User: The target is a GTP pyrophosphokinase from Sarumanvirus, and the site is a mostly helical patch of its surface.

Target sequence: MKIILDAIAFANEKHAGQVRRGSGDPYITHTLAVSYIVAAYKKSKKLPELLVAAILHDILEDTDTTFEELVARFGPLVASLVLELTNDEVQIKVLGKLAYQQNKVRGLSSYGLVLKLADRLHNVSDQPTLKMISDTEDLMATLVRQRKLSKTHKALVAAILKECQAQKDRICGVTHSVMTQHLTQR

Starting minibinder, 69 residues: QESAAEAFKTFKRYLAVVAKNPRLLFQLMDALFYLRISEYSDDGGISSEERERLEKKIERILKEAKEQQ

Backbone model:
């Protein structure tokens, strides 16, 4: 528990003044939501380390924290997982964001993929654009087609796709005509 | 018995109540993580009494957060 509380305190300090796009909530609420998704879906004796990595998953990208500081404070496993989840801006410019993310999810460690999927689930649940929803669906299709998935990975993919559909329905205002067409085909 | 999808839905509701109060947010997260980590402990988890105590603590945290809104 101490390492998790230390991570929360550290993330709260480093993300101070940062807010979620859309909701305007303090940014740490995103990292805590991602950590709770990991806690809800993953059963592991390494759960404390996975929760710390989830809490810190944007720390290298969005703060002045260094990889060496993460190793010193939280150990090499946590630091390596956070590094896996950190975007490479040069490669994004070369490939475009969707293609970059497709390449990344093919190569993530099993733990890294759990963290990435938990992050995606929160992002798609928190005021997504239609473009984010469409890109997320493409990313899930790539993942399912192109690598072997654990039971946890499959559960998170299913949750992500269900959320994508719910958000499309909300944004597009699923209409009487869609419901009428559905009922007619019964 | 709560599924993972139901746990996430419950957490989203809790977060909406406490998100702007860091002290209560940290207390909530401490209680939630203790419940989850204890369930996977080699020590056989927590007692029914300890679980109920933590659930009542979560209720008090949520009540305090609502009163400050």
């Amino acid at each position: 528990m101490k390492i998790i509380l230390d991570a929360i305190a550290f993330a709260n300090e480093k993300h101070a003044g940062q807010v979620r796009r859309g909701s305007g909530d303090p940014y740490i609420t995103h990292t805590l939501a991602v950590s709770y998704i990991v806690a809800a879906y993953k059963k592991s004796k390494k759960l404390p380390e996975l929760l710390v990595a989830a809490i810190l998953h944007d720390i290298l990208e969005d703060t002045d924290t260094t990889f060496e500081e993460l190793v010193a404070r939280f150990g090499p496993l946590v630091a390596s997982l956070v590094l896996e989840l950190t975007n490479d801006e040069v490669q994004i410019k070369v490939l475009g964001k969707l293609a970059y993310q497709q390449n990344k999810v093919r190569g993530l460690s099993s733990y890294g993929l759990v963290l990435k999927l938990a992050d995606r689930l929160h992002n798609v649940s928190d005021q997504p654009t239609l473009k984010m929803i469409s890109d997320t669906e493409d990313l899930m299709a790539t993942l399912v087609r192109q690598r072997k998935l654990s039971k946890t990975h499959k559960a998170l993919v299913a949750a992500i796709l269900k959320e994508c559909q719910a958000q499309k329905d909300r944004i597009c205002g699923v209409t009487h005509s869609v419901m009428t067409q559905h009922l007619t085909q019964r | 018995q709560e599924s993972a999808a139901e746990a996430f839905k419950t957490f989203k509701r809790y977060l909406a109540v406490v998100a702007k109060n860091p002290r209560l947010l940290f207390q909530l997260m401490d209680a939630l993580f203790y419940l989850r980590i204890s369930e996977y402990s080699d020590d056989g988890g927590i007692s029914s009494e300890e679980r109920e105590r933590l659930e009542k603590k979560i209720e008090r945290i949520l009540k305090e957060a609502k009163e400050q809104q």

How do the two meet?

Reply: The binder's first helix lies along target residues Thr29, Leu32, Ala33, Tyr36, Ile37, Ala40 and Tyr41. Its second helix shares part of that strip and extends over the target's Met1, Ile4, Leu5, Ile8 and Asn12. The site is largely nonpolar, with charged residues such as Asp25, Lys43 and Lys45 in its loops. All structures and binding outcomes here come from computed predictions of the interface, not from measurement.

User: With the starting design as the reference, what does F26M do?

Reply: Predicted affinity is about the same, so the reference stays. Phe26, on the binder's second helix, rests against target Ile8 and Asn12. Methionine keeps only Ile8, and its flexible, nonpolar chain seems an adequate substitute.

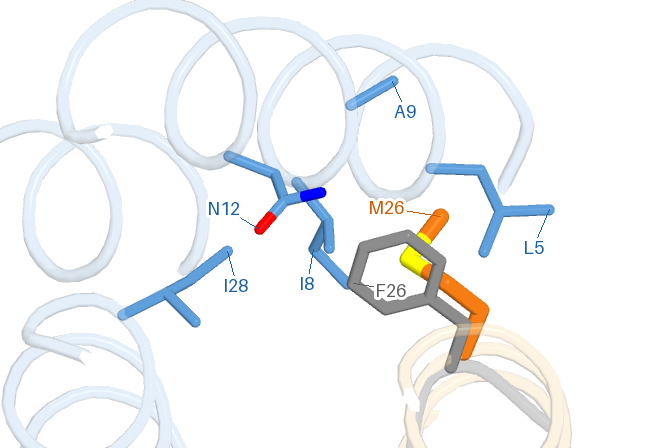
F26M beside target Leu5, Ile8, Ala9, Asn12 and Ile28, with the old side chain gray, the new one orange and target residues blue. The close-ups each come from a single predicted structure, whose polar contacts are dashed; the description keeps to bonds found in a majority of the models.

User: What about A4P, early in the first helix?

Reply: Predicted affinity is higher, and this variant becomes the reference. Alanine and proline both touch target Ala40 and Tyr41, so the contacts alone don't explain the gain. Proline is often tolerated in a helix's first turn, and its ring may fit this spot more snugly.

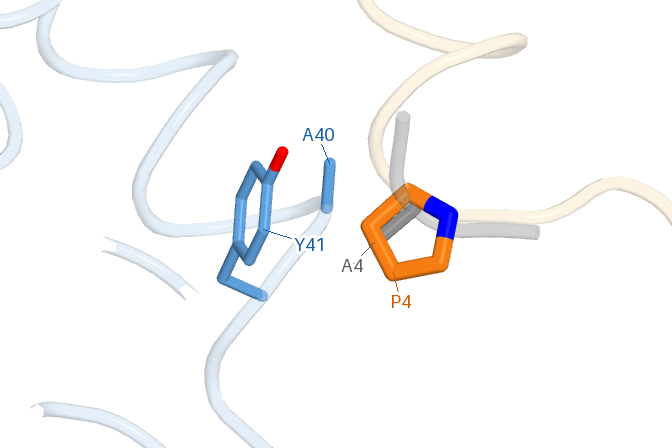
A4P next to target Ala40 and Tyr41.

User: With Pro4 carried forward, how does M29F fare?

Reply: The variant is less likely to bind, by the model, and is dropped. Either side chain at this second-helix position meets target Leu32. Elsewhere, binder Phe8 gains target Leu121, while target Met1 trades binder Phe33 for binder Tyr34. The rigid ring may shift how the helices sit.

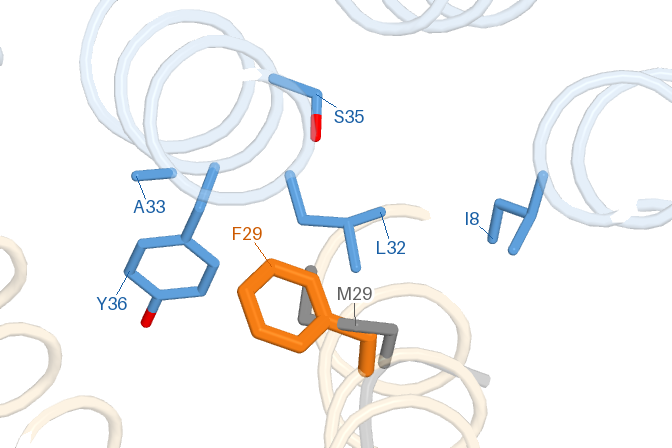
M29F among target Ile8, Leu32, Ala33, Ser35 and Tyr36.

User: And R36V, farther along that helix?

Reply: It gives lower predicted affinity, so arginine stays. In the reference, binder Arg36 hydrogen-bonds to target Tyr36 and leans on target Ala39. Valine still reaches Ala39, but its side chain cannot make the hydrogen bond, and binder Phe33 loses its own contact with Ala39. A long polar side chain appears useful here.

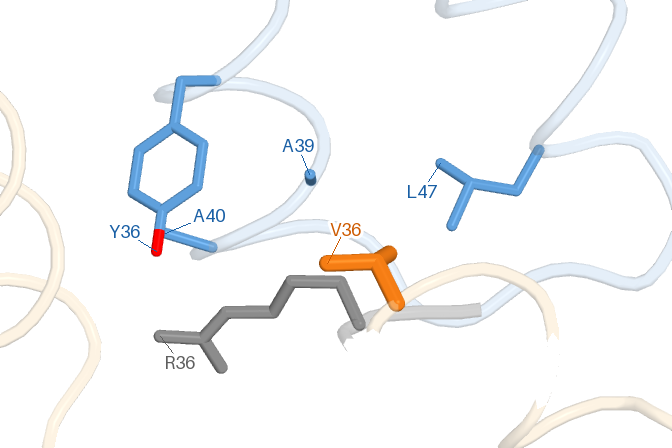
R36V with target Tyr36, Ala39, Ala40 and Leu47.

User: What happens with F26H?

Reply: By the model, binding is less likely, and the edit is not kept. Histidine holds target Ile8 but loses Asn12. Methionine loses Asn12 at no evident cost, so the likelier trouble is a more polar ring beside a nonpolar isoleucine.

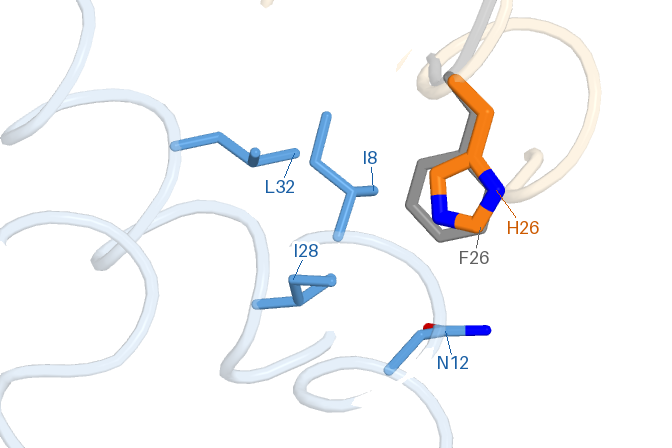
F26H near target Ile8, Asn12, Ile28 and Leu32.

User: And F26L at the same position?

Reply: Predicted affinity is lower than for the reference, which keeps Phe26. Leucine also retains target Ile8 without Asn12, but now binder Phe33 comes away from Ile8. Being nonpolar is evidently not enough: branched leucine may fit these surroundings less well than pliable methionine.

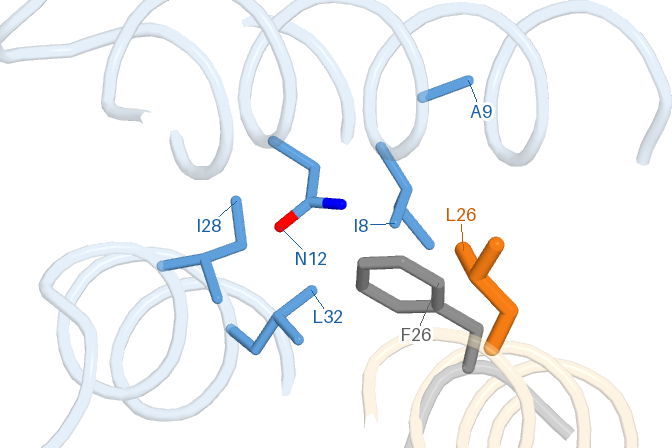
F26L near target Ile8, Ala9, Asn12, Ile28 and Leu32.

User: How does A19E, at the end of the first helix, compare?

Reply: This variant is less likely to bind in the model and is set aside. Binder Ala19 only grazes target Asp25, Pro26 and Thr29. Glutamate brings a negative charge close to that of Asp25, and repulsion is the probable cause.

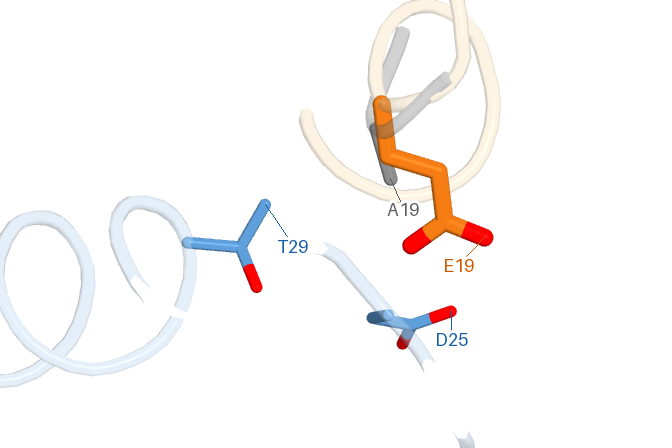
A19E alongside target Asp25 and Thr29.

User: What does P22F do, at the start of the second helix?

Reply: Predicted affinity is much higher, making this variant the reference. Binder Pro22 has no consistent contact with the target, whereas phenylalanine lies against target Ile8 and Asn12. Binder Phe26 also picks up target Leu5. The large ring probably extends the buried surface over a patch that proline cannot reach.

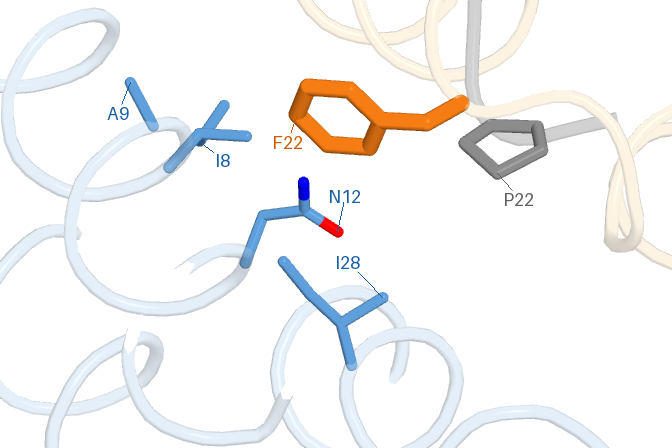
P22F with target Ile8, Ala9, Asn12 and Ile28.

User: The reference now has Pro4 and Phe22. What about F8W?

Reply: The model finds binding about equally likely, and Phe8 stays. From the first helix, phenylalanine touches target Ile37, while tryptophan also reaches target Ala33 and His122. There seems to be room for a larger ring, but touching more residues need not improve an interface.

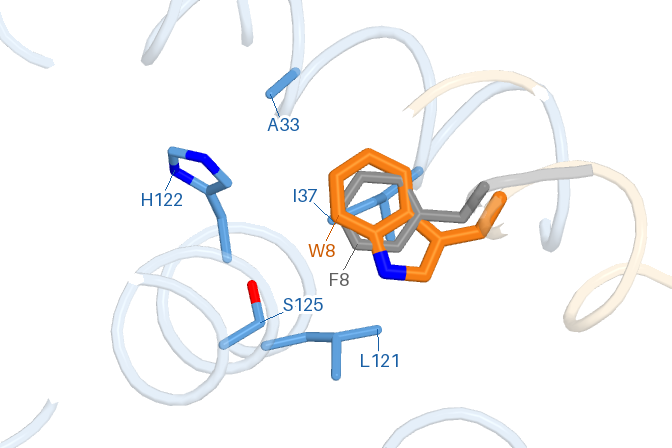
F8W among target Ala33, Ile37, Leu121, His122 and Ser125.

User: What does M29F do on this reference?

Reply: Predicted affinity is far lower, so Met29 remains. The ring still meets target Leu32, but binder Phe11 loses that residue and binder Phe33 loses target Ile8. A new hydrogen bond from binder Arg36 to the backbone of target Ala39 does not make up the difference. In both backgrounds, phenylalanine here seems to displace its neighbours.

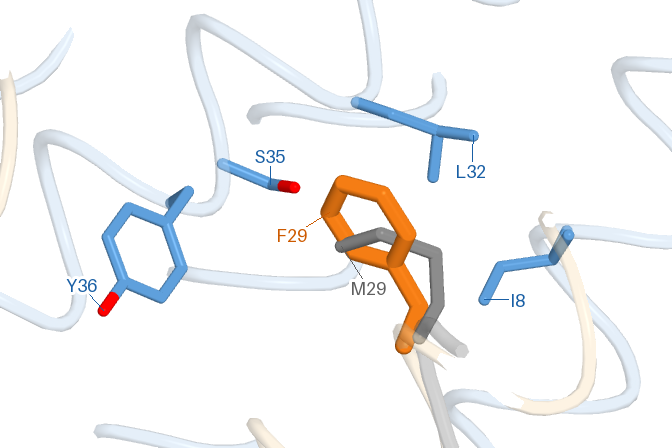
M29F beside target Ile8, Leu32, Ser35 and Tyr36.

User: How about F26V?

Reply: There is little change in predicted affinity, and the reference stands. Binder Phe26 now sits against target Leu5 and Ile8, which valine merely brushes, and binder Phe33 loses Ile8 in the variant. That loss also accompanies F26L, with a poorer outcome. Perhaps binder Phe22, now covering Ile8 and Asn12, makes position 26 less important, though valine is untested without it.

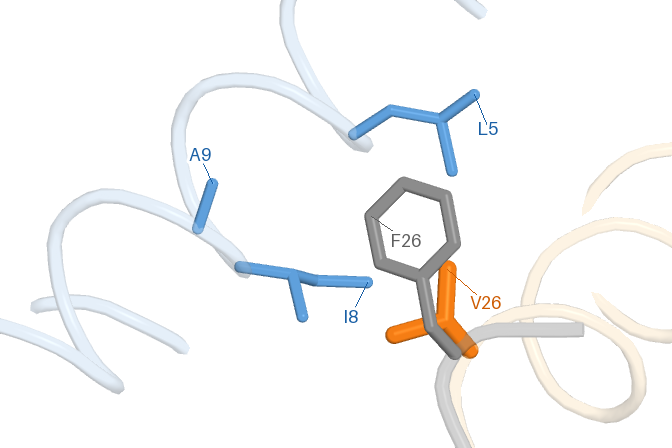
F26V next to target Leu5, Ile8 and Ala9.

User: And E52A, in the third helix?

Reply: Predicted affinity is essentially unchanged, and the edit is not carried forward. Neither glutamate nor alanine makes a lasting contact with the target, which fits a position away from the interface.

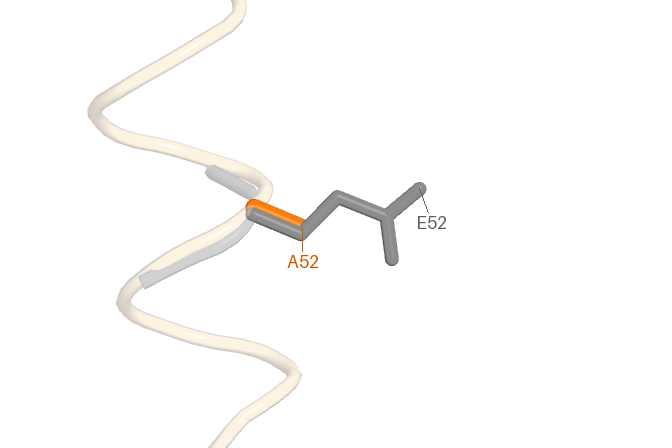
E52A, with no target residue near enough to be drawn.

User: What comes of D30E, in the second helix?

Reply: By the model, the variant is about as likely to bind as the reference, which stays. Aspartate and glutamate both touch target Leu5. The edit preserves the charge, and the extra length finds no new partner.

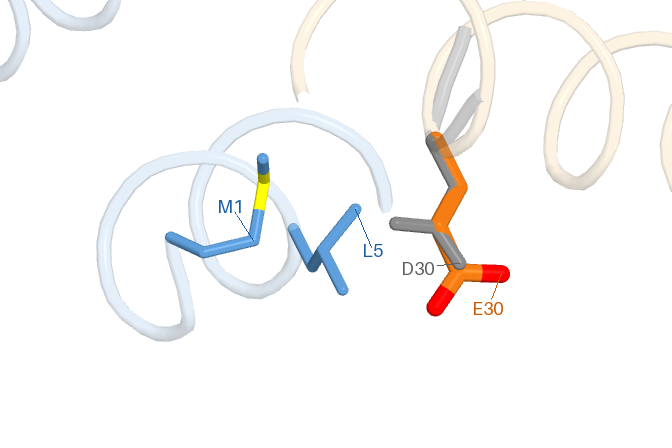
D30E beside target Met1 and Leu5.

User: What about I37M?

Reply: Predicted affinity holds roughly level, so the binder keeps Ile37. This second-helix residue touches target Met1 in the reference, while methionine lies against target Leu47 and Pro48 instead. It looks like an even trade between nonpolar contacts.

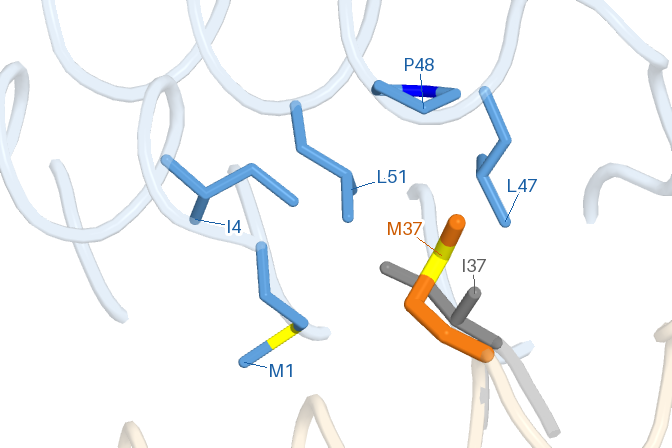
I37M among target Met1, Ile4, Leu47, Pro48 and Leu51.

User: And D30S?

Reply: Binding is about as likely as before, by the model, and the reference is unchanged. Binder Asp30 contacts target Leu5, whereas serine only skims target Leu5 and Met1. Together with D30E, this suggests that neither the charge nor that contact contributes much.

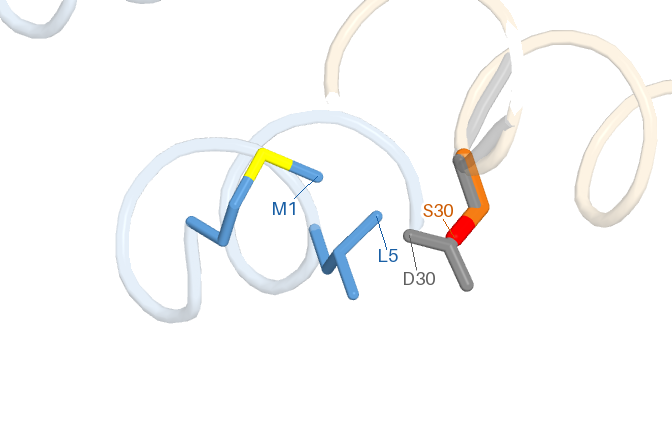
D30S beside target Met1 and Leu5.

User: How does F33T fare?

Reply: The variant is far less likely to bind, by the model, and is discarded. From the middle of the second helix, binder Phe33 nestles among target Met1, Ile4, Ile8, Ser35, Tyr36, Ala39 and Leu51. Threonine keeps only Met1. Although binder Met29 gains target Ile8, the small polar replacement probably leaves a largely hydrophobic pocket unfilled.

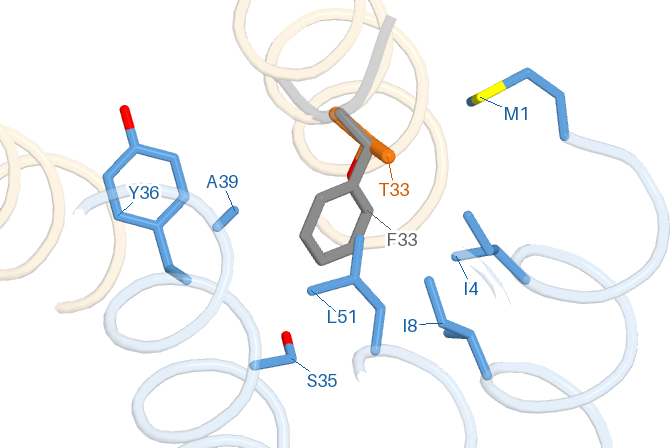
F33T with target Met1, Ile4, Ile8, Ser35, Tyr36, Ala39 and Leu51.

User: What does the neighbouring edit L32Y do?

Reply: Predicted affinity is much lower, so the binder keeps Leu32. Leucine and tyrosine both lie against target Tyr36, but in the variant binder Phe33 loses target Ile8. That loss is tolerated with F26V, so the contacts don't fully explain the drop. Tyrosine may be too bulky or too polar for this space.

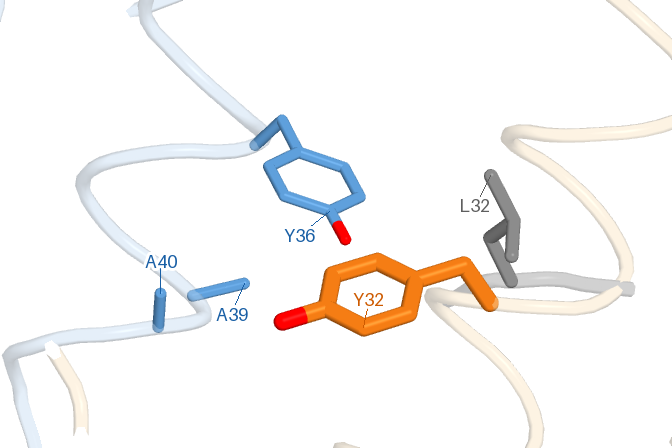
L32Y near target Tyr36, Ala39 and Ala40.

User: Which design is best overall?

Reply: The one carrying A4P and P22F. Its predicted affinity is much higher than the starting design's, and its interface is modelled with confidence.

Final sequence: QESPAEAFKTFKRYLAVVAKNFRLLFQLMDALFYLRISEYSDDGGISSEERERLEKKIERILKEAKEQQ

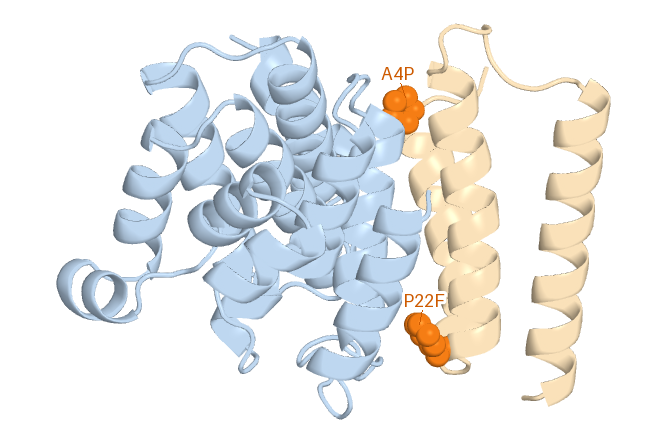
The final complex, with the target pale blue, the binder pale orange and the side chains changed by A4P and P22F as orange spheres.

User: What does this target want from a binder?

Reply: The predictions favor a broad, closely fitted nonpolar face spread over two helices. On the binder's second helix, they favor phenylalanine at position 33, in the pocket lined by target Ile4, Ile8, Tyr36 and Leu51, and another at position 22, over target Ile8 and Asn12. They prefer flexible Met29 against target Leu32, aliphatic Leu32 against target Tyr36, and long, polar Arg36 beside target Ala39. On the first helix, they favor Pro4 against target Ala40 and Tyr41. Binder Phe8, Phe11 and Leu15 line the same face, though the last two are untested.

The predictions disfavor a small polar residue at binder position 33, valine at 36, aromatic rings at 29 or 32, and a negative charge at 19, near target Asp25. Position 26 takes histidine and leucine poorly without Phe22, but accepts methionine there, and valine once Phe22 is present. Binder positions 8, 30, 37 and 52 tolerate the edits tried. Overall, the predictions favor adding bulk where target surface lies uncovered, while preserving the shapes of the side chains at the centre of the interface.